Tuning a helical minibinder against a DNA repair methyltransferase

The starting design was a 68-residue minibinder that laid two helices against a methylated-DNA--[protein]-cysteine S-methyltransferase from Chloroflexota. All structures and binding outcomes described here were computed, not measured.

Target sequence: MSPYSYFVVQQPLGWMALLSTTKGLRRLSLKPHPQEALDALGPSLELATLEPEVFDSVLKQFDRYFKGQNDALDSIELDIEKSSPFFEASWQACRSIPPGETRSYSWLATAAGRPNAARAAGQAMARNKIALIIPCHRVIGSSGKLHGYGAGGLEVKSRLLALEQGFVFH

Starting design: MTERERAEREQRETMRFYIRQFAREVRRYERLAARLPDGSPEARALHRRFMRAVAYLRRTFARVAASV

On the binder's first helix, T14 rested on the target's W15, and F17 lay against V8, P34, Q35 and L38. Binder residues Q21 and E25 hydrogen-bonded to the target's Y6, and R28 to the backbone of A48. On the second helix, R49 and R52 formed salt bridges with the target's E51 and E53, while A53, Y56 and L57 covered a patch made of target residues F7, L50 and P52. Each trial made one substitution in the binder and was compared with the reference, the best design up to that point.

The first trial changed Y to D at position 18, where the tyrosine only grazed the target's V8 and W15. Computed binding went down sharply, and the variant could not be placed on the target with confidence. A likely reason is that aspartate brought a charge to a nonpolar surface, where shedding its water is costly.

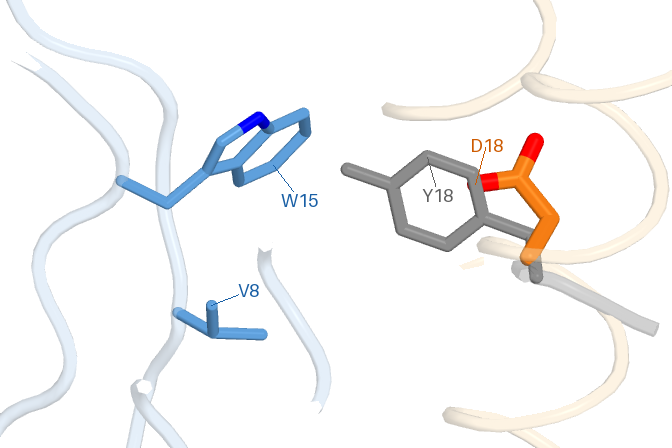
Y to D at position 18, overlaid on the earlier pose near target V8 and W15, with the old side chain gray, the new one orange and target residues blue. Each close-up shows one of several predicted models, with close polar atoms joined by dashes; a bond that most other predictions lack is treated as absent in the text.

Next came R to Y at position 49. The arginine lay against the target's T49 and E51, hydrogen-bonding to the former and pairing with the latter's charge. The substitution was predicted to diminish binding. Tyrosine touched both residues and the target's M1 but kept neither polar bond, and new hydrogen bonds from binder R28 did not compensate. A bulky, rigid ring may fit this polar spot poorly.

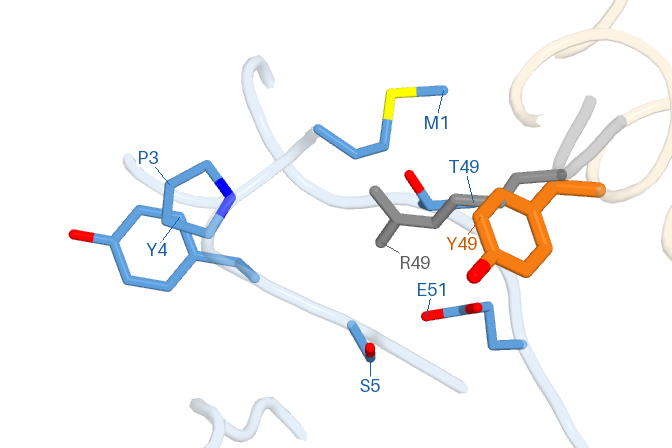
R to Y at position 49, with target residues including M1, T49 and E51.

R to T at position 31 replaced an arginine that just brushed the target's E46. Computed binding stayed about level. Threonine made no lasting contact, and binder R49 lost its hydrogen bond to the target's T49, but apparently neither mattered much.

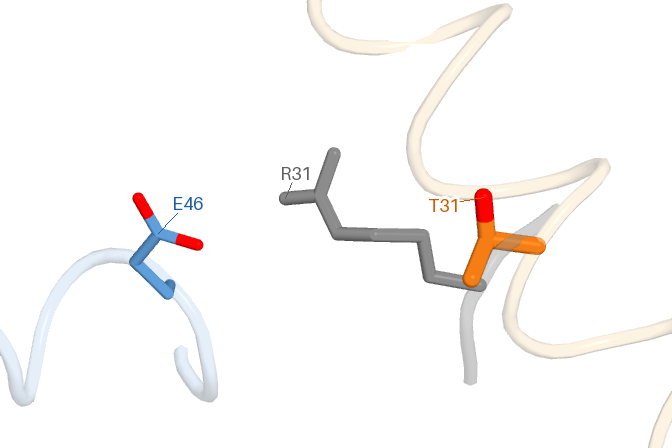
R to T at position 31, with target E46.

At position 52, R to E altered the partner in the salt bridge with the target's E53. Computed binding went down. The glutamate sat near E53, so an attraction had probably turned into a repulsion. The hydrogen bond to the target's T49 also passed from binder R49 to R28.

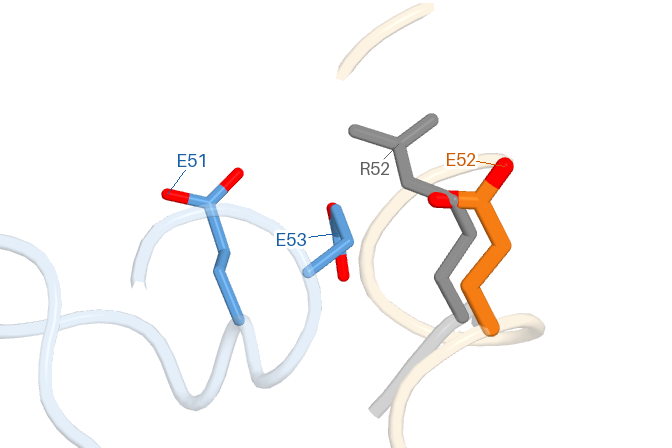
R to E at position 52, with target E51 and E53.

Q to L at position 21 exchanged a glutamine that hydrogen-bonded to the target's Y6. This was predicted to boost binding, and the variant became the reference. Leucine settled against the Y6 ring. A hydrogen bond at an interface often just replaces one with water, so covering the ring with a nonpolar side chain may have been worth more.

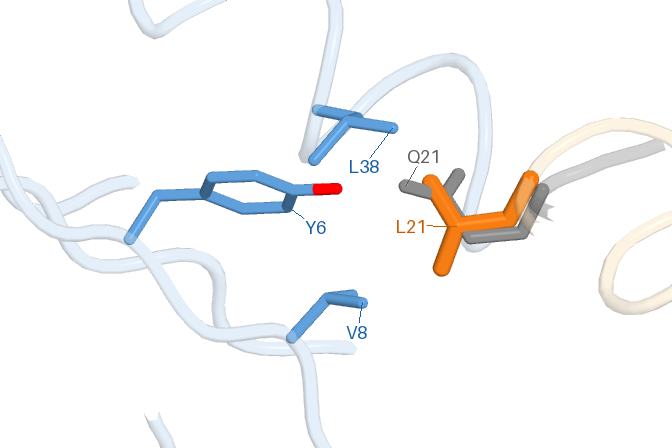
Q to L at position 21, with target Y6, V8 and L38.

With L21 carried forward, the next trial was R to W at position 24. In the new reference, this arginine hydrogen-bonded to the target's Y6 and to the backbone of L45, and leaned on L45 too. Predicted binding hardly moved. Tryptophan lay against L45 and E46, and its broad surface perhaps offset the lost hydrogen bonds. Binder R31, which in this reference formed a salt bridge with the target's E46, lost that link.

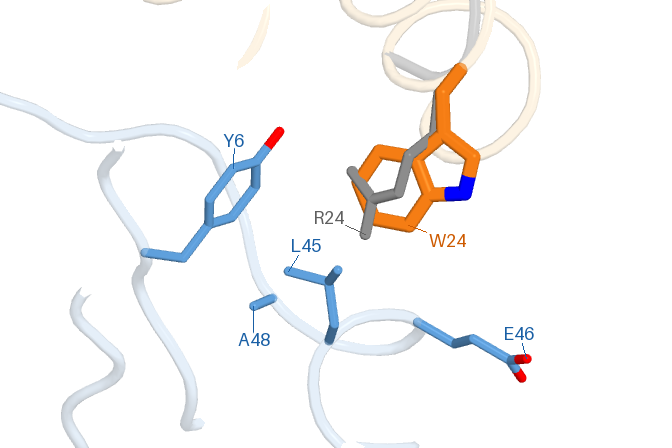
R to W at position 24, with target Y6, L45, E46 and A48.

R to D at position 28 reversed the charge of a residue that lay along the target's A48 and T49, hydrogen-bonding to T49 and to the A48 backbone. Computed binding was essentially unchanged. Aspartate scarcely reached A48, and the bridge from binder R31 disappeared again. The arginine seems to have contributed less than its contacts suggested.

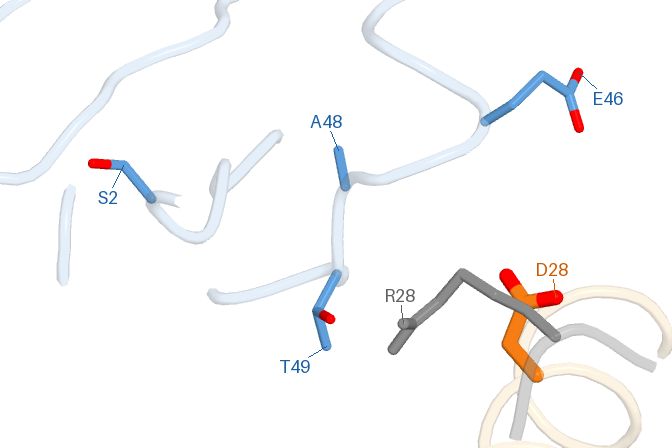
R to D at position 28, with target S2, E46, A48 and T49.

Y to F at position 18 removed the hydroxyl from a ring that now rested on the target's W15. The prediction remained close to the reference. Phenylalanine kept that contact, while elsewhere binder R20 and Y56 gained hydrogen bonds and R31 and R49 lost contacts. Together with the aspartate result, this suggests that the ring mattered and the hydroxyl did not.

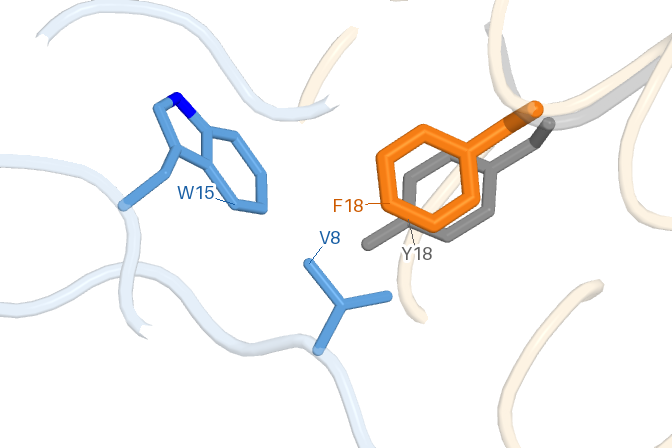
Y to F at position 18, with target V8 and W15.

On the second helix, L to F at position 57 enlarged a side chain touching the target's L50. Computed binding held steady. Phenylalanine still met L50, and binder Y56 took over from A53 in touching it as well. The site appeared to have room for a larger hydrophobic group without rewarding it.

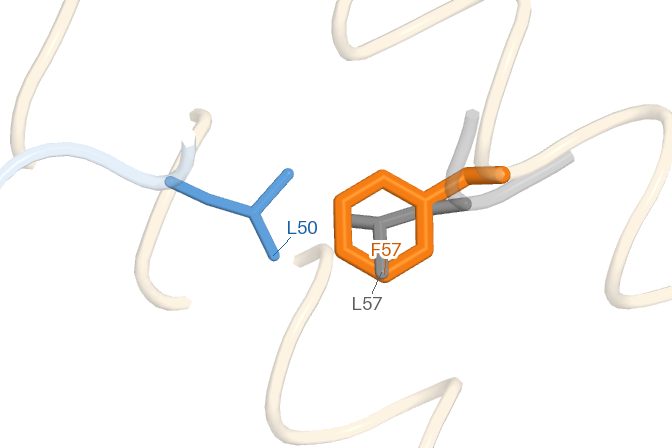
L to F at position 57, with target L50.

L to H at position 57 replaced the same leucine beside the target's L50. Histidine was predicted to diminish binding, although it too reached L50. Since phenylalanine had been tolerated, polarity is a likelier cause than ring shape: histidine's nitrogens find no bonding partner on a leucine side chain.

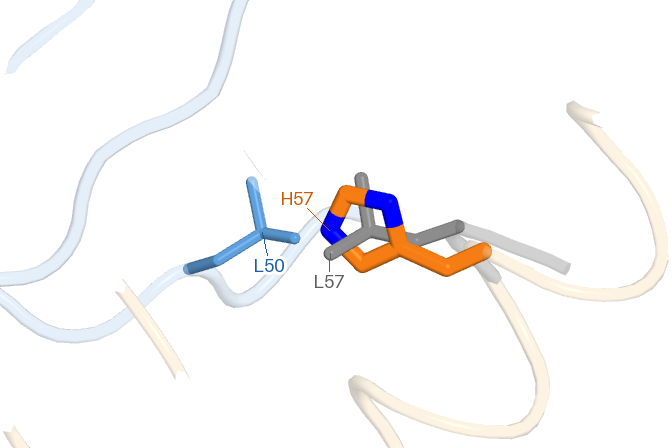
L to H at position 57, with target L50.

R to Y at position 31 substituted the arginine bridging to the target's E46. There was no appreciable change in computed binding. Tyrosine found no stable contact, while binder R24 and R28 picked up hydrogen bonds to the target's A48 backbone and S2, respectively. As with threonine, the arginine here seemed dispensable.

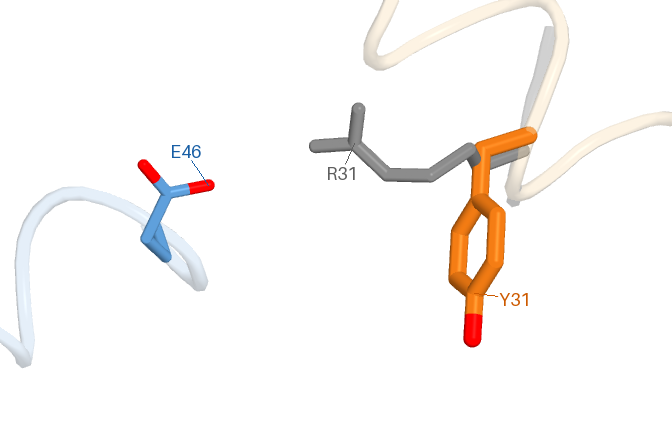
R to Y at position 31, with target E46.

R to Q at position 20 changed a residue in only glancing contact with the target's Q35. Predicted binding was much the same. Glutamine stayed largely clear of the target, and there had probably been little to lose.

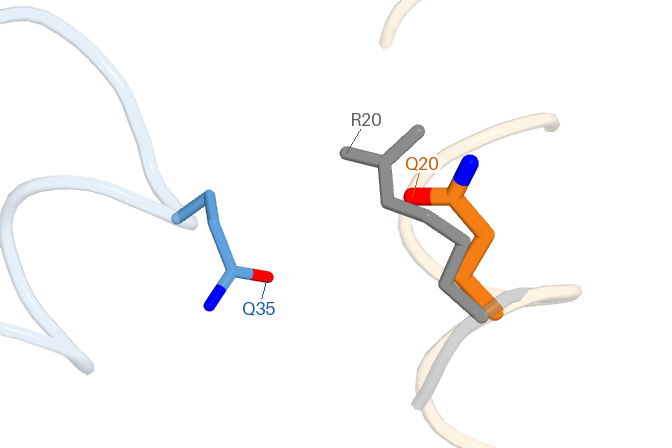
R to Q at position 20, with target Q35.

E to K at position 25 replaced a glutamate that hydrogen-bonded to the target's Y6 and nestled against Y6 and L50. Computed binding went down steeply, and no reliable bound arrangement emerged. Glutamate can accept a hydrogen bond from a tyrosine hydroxyl, whereas charged lysine cannot. Lysine also added positive charge to an arginine-rich helix, and either effect could have contributed.

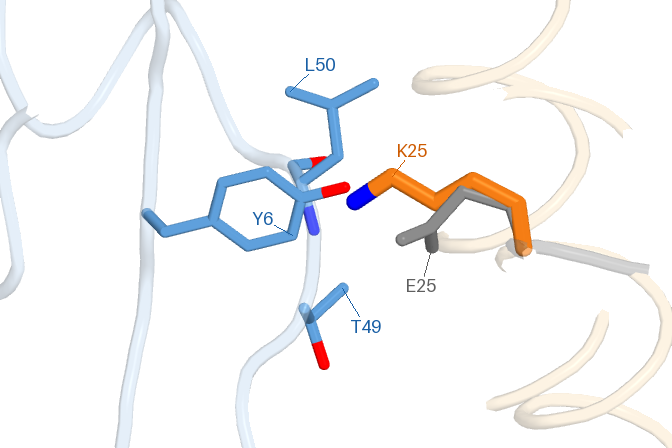
E to K at position 25, overlaid on the earlier pose, with target Y6, T49 and L50.

R to N at position 49 shortened the residue that bonded to the target's T49 and E51. The substitution was predicted to leave binding about where it was, even though asparagine only skimmed those residues. The salt bridge was therefore probably not essential. Tyrosine's earlier penalty may have owed more to its bulk, though it was tried on a different reference.

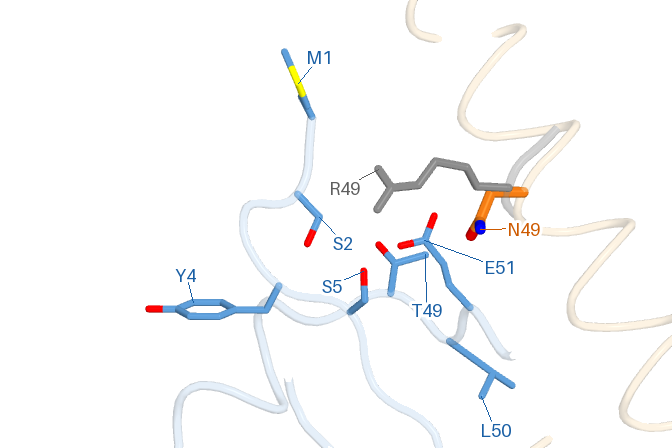
R to N at position 49, with target residues including T49, L50 and E51.

R to K at position 28 kept the positive charge of the residue bonded to the target's T49 and the A48 backbone. Computed binding went up, and this variant became the reference. Lysine hydrogen-bonded to the backbones of both L45 and A48 and lay against E46, whose backbone gained a bond from binder R31. Its compact charged tip may suit this cluster of carbonyls better than arginine's flat one. Binder L21 lost its contact with the target's Y6, and E25 its contact with L50, so the contacts explain the gain only in part.

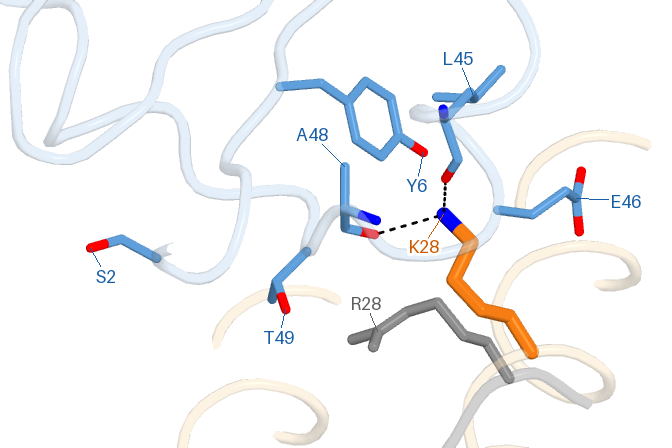
R to K at position 28, with target residues including L45, E46, A48 and T49.

With L21 and K28 both in place, T to I at position 14 altered a residue resting on the target's W15. Computed binding showed no clear shift. Isoleucine kept the contact, but binder Y18 lost its own with W15, so one may simply have been traded for the other.

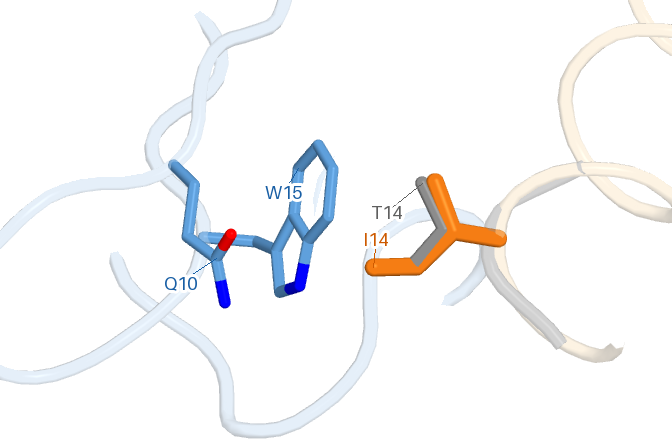
T to I at position 14, with target Q10 and W15.

The best design carried two substitutions, Q to L at position 21 and R to K at position 28. Its predicted binding was far better than that of the start, and its interface was modelled with confidence.

Final design: MTERERAEREQRETMRFYIRLFAREVRKYERLAARLPDGSPEARALHRRFMRAVAYLRRTFARVAASV

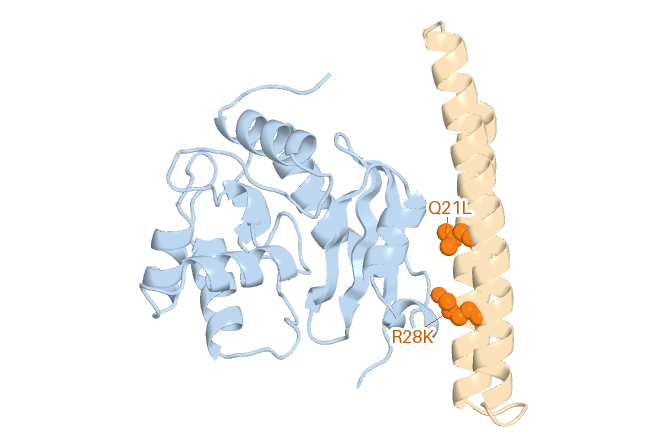
The final complex, with the target pale blue, the binder pale orange and the side chains that differ from the start as orange spheres.

Against this target, the predictions favored an aromatic ring at binder position 18 beside W15, glutamate at 25 to bond with Y6, and leucine or phenylalanine at 57 against L50. They preferred leucine to glutamine at 21, although its contact with Y6 did not persist, and lysine at 28 facing the L45 and A48 backbone. Arginine at 52 suited the target's E53. Binder F17, A53 and Y56 also lined the final interface but were never varied, so their importance was untested. Positions 14, 20, 24 and 31 tolerated the substitutions tried, and 49 accepted a small polar residue. The choices to avoid, according to the predictions, were above all aspartate at 18 and lysine at 25, followed by tyrosine at 49, glutamate at 52 and histidine at 57.